The target is a Fur family ferric uptake transcriptional regulator from Microbacteriaceae, possibly a single domain of the protein.

Target sequence: MTDPRRAVLQALAEAPHASADDLHGSVSAALPGTSLQSVYNALADFTAVGLVRRIEPAGLPGLFELRVDDNHHHLICSVCGAVEDVDCVVGEAPCLTPGDAHGYAVSVAEVTFWGVCPACAAAAAS

The starting design is a minibinder of 63 residues: SMDILFVKDDKRKIVYALVEFKGRLYFVLFDFDGRSLRFSAARPVSPRLRRLVVREARRRYLQ

A model of the two together, with the target as the first chain:
Amino acid sequence: MTDPRRAVLQALAEAPHASADDLHGSVSAALPGTSLQSVYNALADFTAVGLVRRIEPAGLPGLFELRVDDNHHHLICSVCGAVEDVDCVVGEAPCLTPGDAHGYAVSVAEVTFWGVCPACAAAAAS
Amino acid sequence: SMDILFVKDDKRKIVYALVEFKGRLYFVLFDFDGRSLRFSAARPVSPRLRRLVVREARRRYLQ
């Protein structure tokens, strides 16, 4: 294992929804001179083995998280971009089935909920 | 040869194990409450690799 891999994994454990730039900032504090490319290489390796998942919020930087299970989804504040994990209460994977699969063997359904967080909702009400 | 990187997430009570073995990477997950480790692999690994990783996790976290 390389030092950048260790640093990236540790940073992910401490900041569960982080952009590659966020991770690079944290890694560079611990390992000065680490390139952004080294961070992307580690993330690609982690994604390939299923350790990491990329979250793609519309209009926001891509975020990365350590997998803890396959049944959680994401709730994103449309105002400030805050991300929360949301458990699938009861469900089979995939938790949604398309009405027409077009011949695909469907393996996963990812759900992203968009809303307004309590802090932003409170600010808007004032 | 086998090279393992362990990372503990205290908030989630999880130990992540990234394993490099014979040029391939593997991911193994343990539930960890400070006293016991319970193997919870997200992806299949061979029984031999599982035993080796479990042994190393116990050595590191249950001494």

The site on the target combines helical residues, including R5, R6, L9, D45, F46, A48 and V49, with loop residues M1, G50, L51 and L66 through D69. The binder meets it mainly with its strands. All structures and binding effects here are computed rather than measured, and they may be mistaken.

Each mutant is compared with the parent, the best design so far. Mutations always belong to the binder, and target residues are marked as such.

Problem: What does the loop mutation F32E do to the starting design?

Solution: The mutant outperforms it in silico and becomes the parent. Neither side chain keeps steady contact with the target. Elsewhere, binder L25 gains packing against target R5 and V49, R38 hydrogen bonds to the backbone of target R67, and F27 leaves target G50. Any benefit is probably indirect, perhaps from putting a charge where a hydrophobic ring had no target partner.

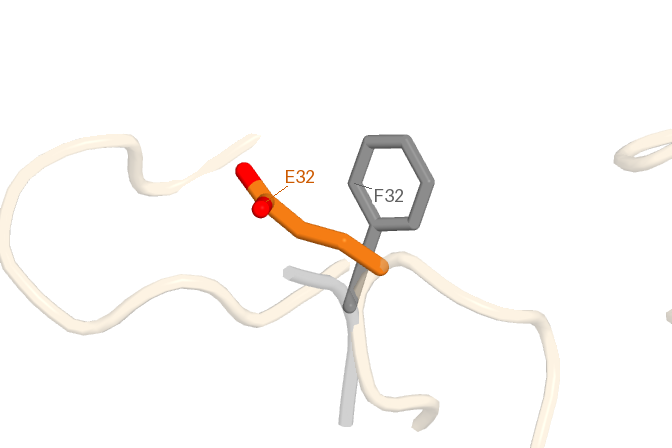
F32E, with no target residue near enough to draw; close-ups show the old side chain in gray, the new one in orange and target residues in blue. Here and below, any dashes link polar atoms that lie close in one sampled model; the discussion ignores those that don't recur across predictions.

Problem: How do Y16W, E20Y and A42F fare together?

Solution: In silico the mutant is about level with the parent, which stays. Position 16 moves from target L66 and V68 to L9 and L51. Position 20 trades a salt bridge with target R5 for contacts with target M1 and D3, including a hydrogen bond to the latter. Position 42 shifts from target A48 to D45 and V49. The new aromatic contacts may simply offset those surrendered.

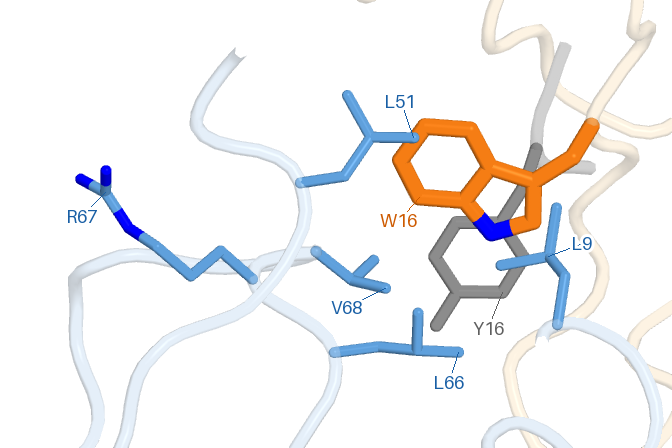
Y16W with target L9, L51, L66, R67 and V68.

Problem: What follows from R60E, a charge reversal in the binder's helix?

Solution: This mutant underperforms badly in silico and is dropped. R60 has no steady target contact, yet with glutamate there the complex cannot be modelled with confidence. The contacts do not explain the result.

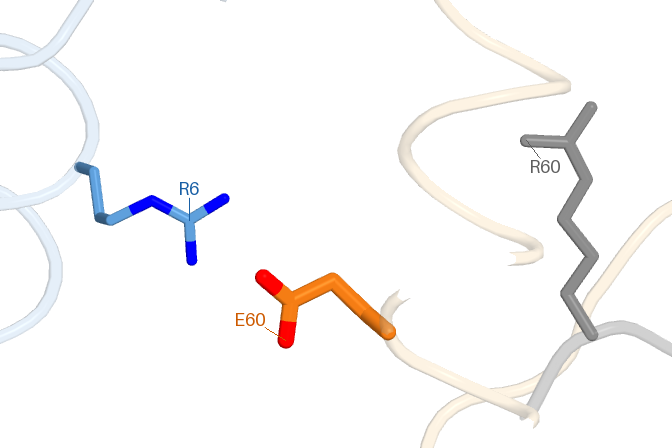
R60E laid onto the parent's pose, with target R6.

Problem: What happens with F27H, S40N and A42G?

Solution: The combination underperforms in silico, so the parent remains. H27 still lies against target V49 and L51, but is more polar than phenylalanine. N40 touches target V49 without serine's hydrogen bond to its backbone, and G42 only grazes target A48 and V49, where alanine rested on A48. Polarity against a hydrophobic patch could be costly, though no mutation can be singled out.

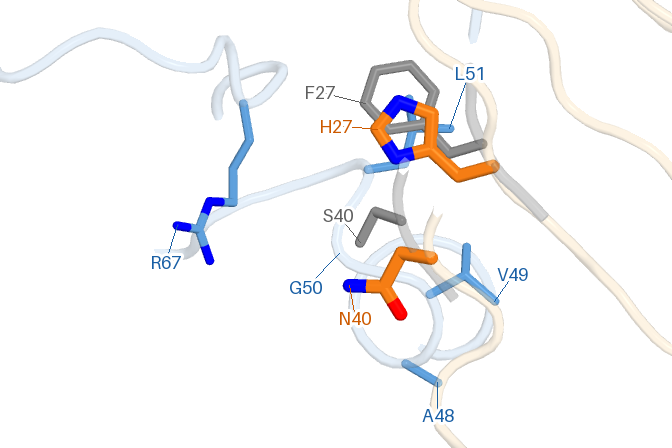
F27H and S40N with target A48, V49, G50, L51 and R67.

Problem: And what of F27A, alone on the third strand?

Solution: It underperforms by a wide margin in silico and is set aside. The parent's ring covers target V49 and L51, whereas the mutant finds no reliable pose. A methyl group presumably cannot cover that nonpolar surface, which suggests that F27 anchors the interface.

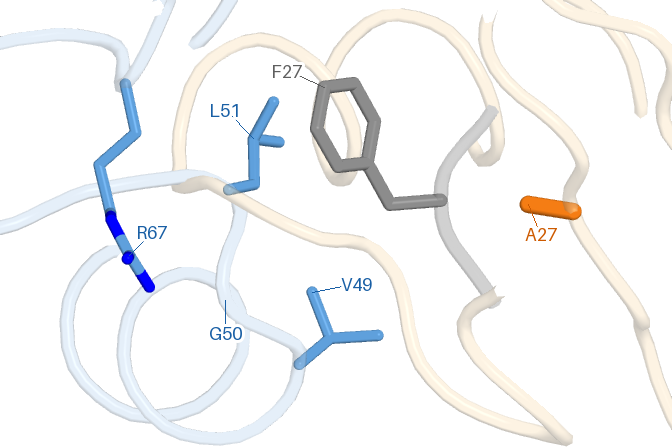
F27A laid onto the parent's pose, with target V49, G50, L51 and R67.

Problem: How does L25W, on the same strand, compare?

Solution: Tryptophan underperforms leucine in silico, and L25 stays. Leucine fits against target R5, D45 and V49, while tryptophan keeps only R5. Binder D3 and L5 also lose hold of target M1. The rigid indole seems to fit this spot poorly, so a larger side chain need not make more contact.

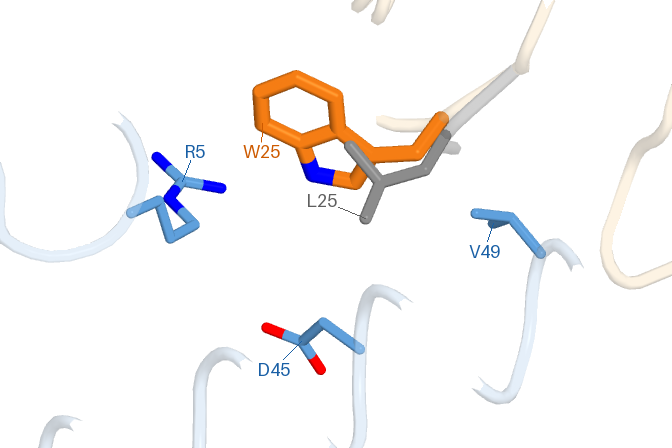
L25W with target R5, D45 and V49.

Problem: What does A42G do by itself?

Solution: This mutant outperforms the parent in silico and replaces it. Alanine's packing on target A48 gives way to a hydrogen bond between the backbones of G42 and target V49. Glycine's flexibility and lack of a side chain may let the loop approach more closely. The earlier setback with F27H, S40N and A42G therefore more likely comes from one or both of the other mutations.

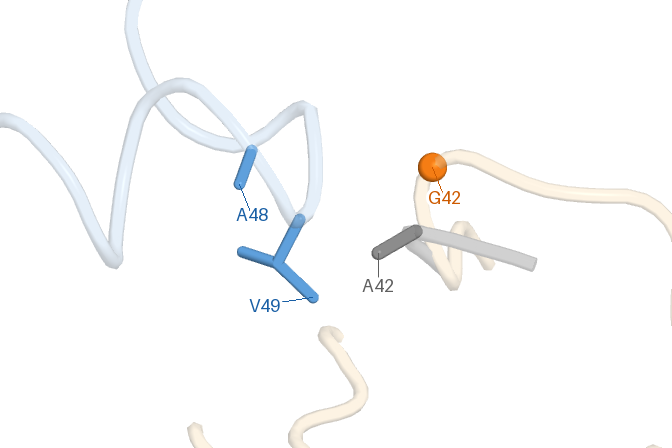
A42G with target A48 and V49.

Problem: With G42 in place, what comes of L5I, F6L and Y16R?

Solution: The trio outperforms the parent in silico, and all three are carried forward. Position 5 exchanges target R5 for M1 and L9 while keeping R6. Position 6 loses its backbone hydrogen bond to target R6. Where tyrosine touched target L9, L66 and V68, R16 lies along L51 and L66 and hydrogen bonds to the L66 backbone. Binder D3 also gains a salt bridge with target R6.

Arginine may suit this spot because its nonpolar stem can pack while its tip donates hydrogen bonds, and isoleucine generally suits strands. The credit, however, belongs to the set.

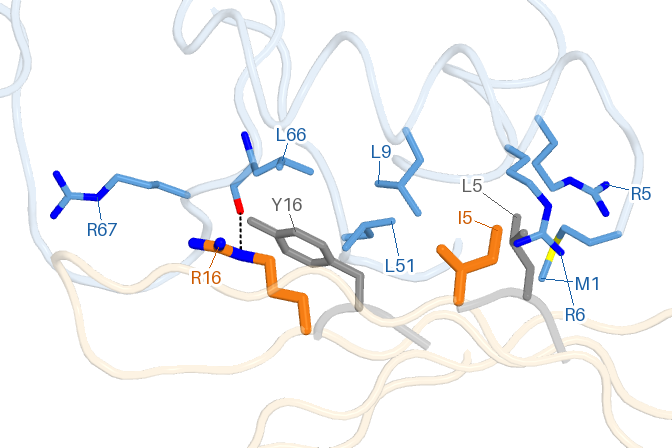
Y16R and L5I with target M1, R5, R6, L9, L51, L66 and R67.

Problem: What is the effect of D3W, L25E and G42A?

Solution: In silico they underperform the parent, which is kept. W3 rests on target R6 and L9, giving up aspartate's salt bridge to R6 and hydrogen bond to the target M1 backbone. E25 pairs with target R5 and touches F46, but loses D45 and V49. A42 presses on target V49, which glycine only brushes in this parent. The binder shifts, pulling I5 off target M1, R6 and L9. The new salt bridge apparently cannot make up for the disturbed packing.

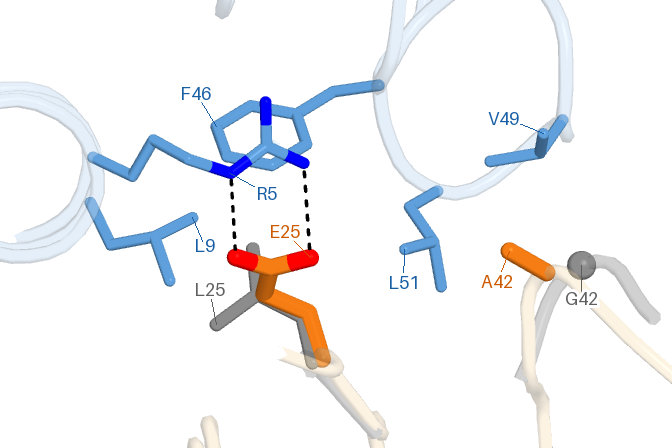
L25E and G42A with target R5, L9, F46, V49 and L51, the old binder laid onto the new pose.

Problem: Where do D3E, R38F and A41S leave the design?

Solution: The mutant underperforms in silico and is discarded. Binder E3 keeps its charge but loses target M1 and R6, sitting instead near the like charge of target D3. F38 has no steady contact, whereas arginine hydrogen bonds to the target V68 backbone. S41 settles against target A48, which alanine hardly reaches. The lost polar contacts are plausible causes, and position 3 suggests that length matters as well as charge.

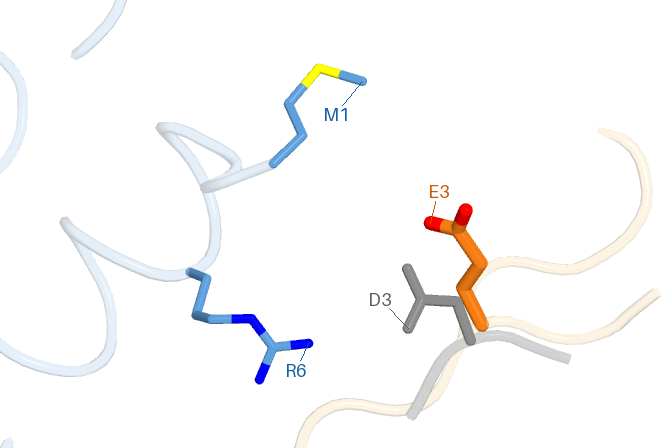
D3E with target M1 and R6.

Problem: How does the binder respond to F27V, R38T and S40I?

Solution: It underperforms severely in silico, and the parent stands. V27 retains target V49 and L51 but not G50. T38 loses the hydrogen bond to the target V68 backbone. I40, with no hydroxyl, loses the one to the target V49 backbone and merely skims V49, G50 and D69. Shrinking the anchor while removing these bonds probably adds up, though the shares are unknown.

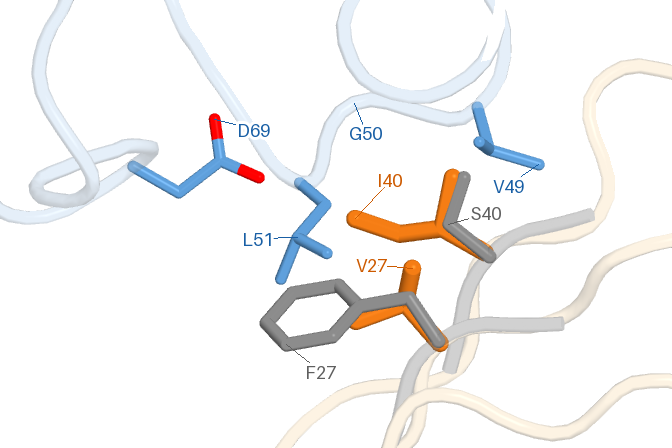
F27V and S40I with target V49, G50, L51 and D69.

Problem: What does the loop mutation A41I bring?

Solution: Isoleucine underperforms alanine in silico and is not kept. Both make only glancing contact with target A48 and V49, and binder L25 now loses target V49. The added bulk brings no real packing and may disturb the loop.

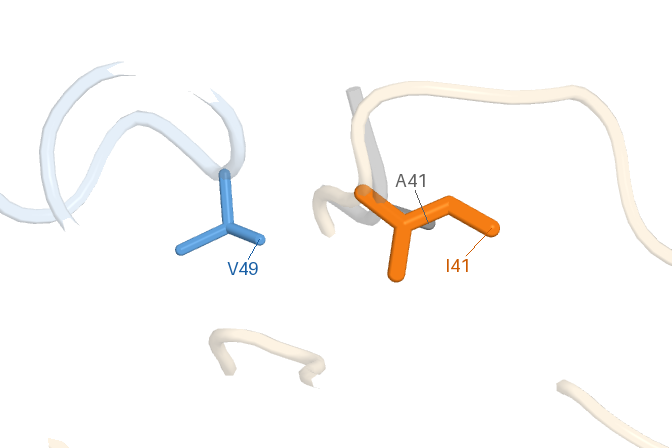
A41I with target V49.

Problem: How do I4V, R38K and S40N compare with the parent?

Solution: They roughly match it in silico, so it is unchanged. Position 4 stays clear of the target. K38 swaps arginine's hydrogen bond to the target V68 backbone for a salt bridge with target D69. N40 packs against target V49 and, this time, preserves the hydrogen bond to its backbone. These substitutions may be tolerated because both interface positions still have polar partners.

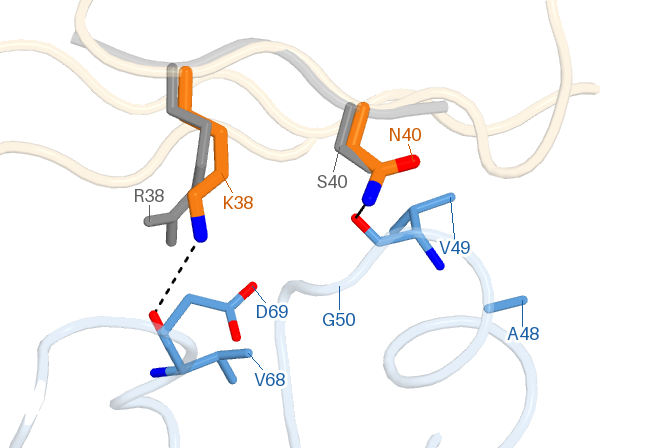
S40N and R38K with target A48, V49, G50, V68 and D69.

Problem: What does R60E do in the present parent?

Solution: It makes no clear difference in silico and is not adopted. Neither residue steadily contacts the target. The same mutation was very costly in an earlier parent, so its effect seems to depend on the background, for reasons the contacts do not reveal.

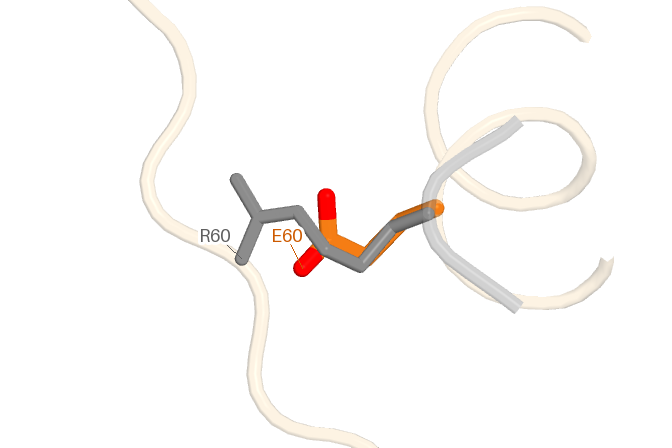
R60E, with no target residue near enough to draw.

Problem: How does A41V fare?

Solution: The mutant underperforms in silico, leaving alanine in place. V41 scarcely reaches target V49 and drops alanine's faint contact with target A48. Binder L29 gains target D69, but R38 loses its hydrogen bond to the target V68 backbone. Like isoleucine, valine branches near the backbone and may constrain the loop.

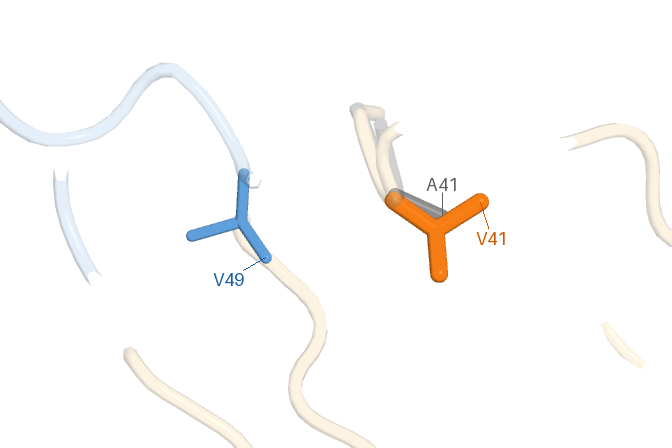
A41V with target V49.

Problem: And what of A41P?

Solution: Proline underperforms in silico too, and the parent is retained. P41 only brushes target V49. Farther away, binder R12 and I14 gain target V68, and the hydrogen bond from R16 moves from the backbone of target L66 to that of R67. Isoleucine, valine and proline all restrict the backbone without adding firm contact, which may explain the preference for alanine.

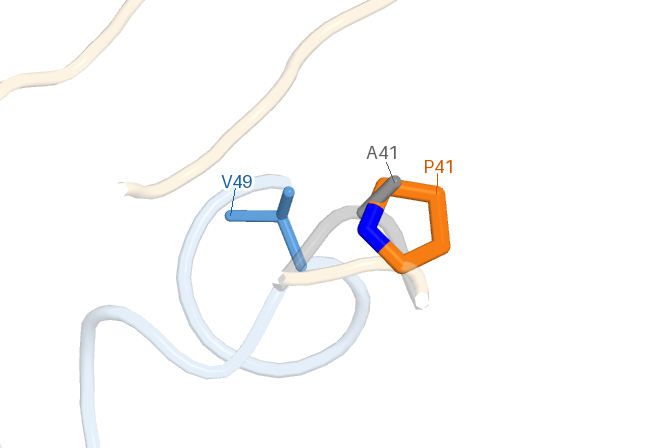
A41P with target V49.

The best design overall carries L5I, F6L, Y16R, F32E and A42G. It far outperforms the starting design in silico, and its interface is predicted with confidence.

Final sequence: SMDIILVKDDKRKIVRALVEFKGRLYFVLFDEDGRSLRFSAGRPVSPRLRRLVVREARRRYLQ

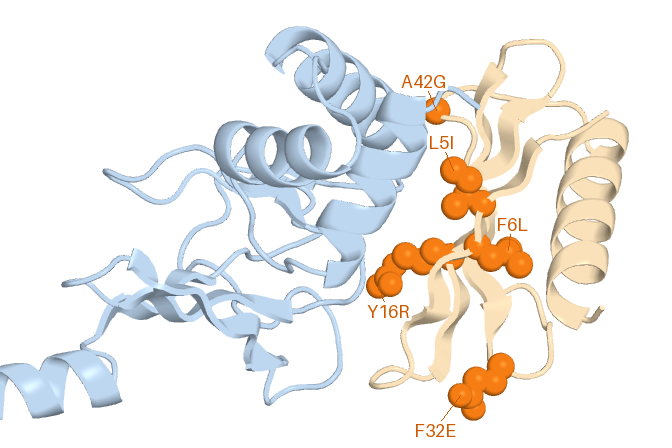
The final complex, with the target in pale blue, the binder in pale orange and side chains that differ from the start as orange spheres.

What does this target want from a binder? The predictions favor a hydrophobic strand face: phenylalanine at 27 over target V49, G50 and L51, leucine at 25 against target R5, D45 and V49, and aliphatic residues at 5, 7 and 18 covering the patch around target M1 and L9.

Around that face, they favor well-placed polar groups. Binder D3 and E20 pair with target R6 and R5, respectively, while R16, R38 and S40 hydrogen bond to the target backbone at L66, V68 and V49. Lysine at 38 and asparagine at 40 appear tolerable. The loop beside target A48 and V49 does best with A41 and G42, and glutamate is preferred to phenylalanine at 32, away from the target.

The predictions argue against shrinking F27, putting tryptophan at 25, or placing branched residues or proline at 41. Less certainly, since those mutations come in groups, they also discourage giving up the polar contacts at 3, 38 and 40.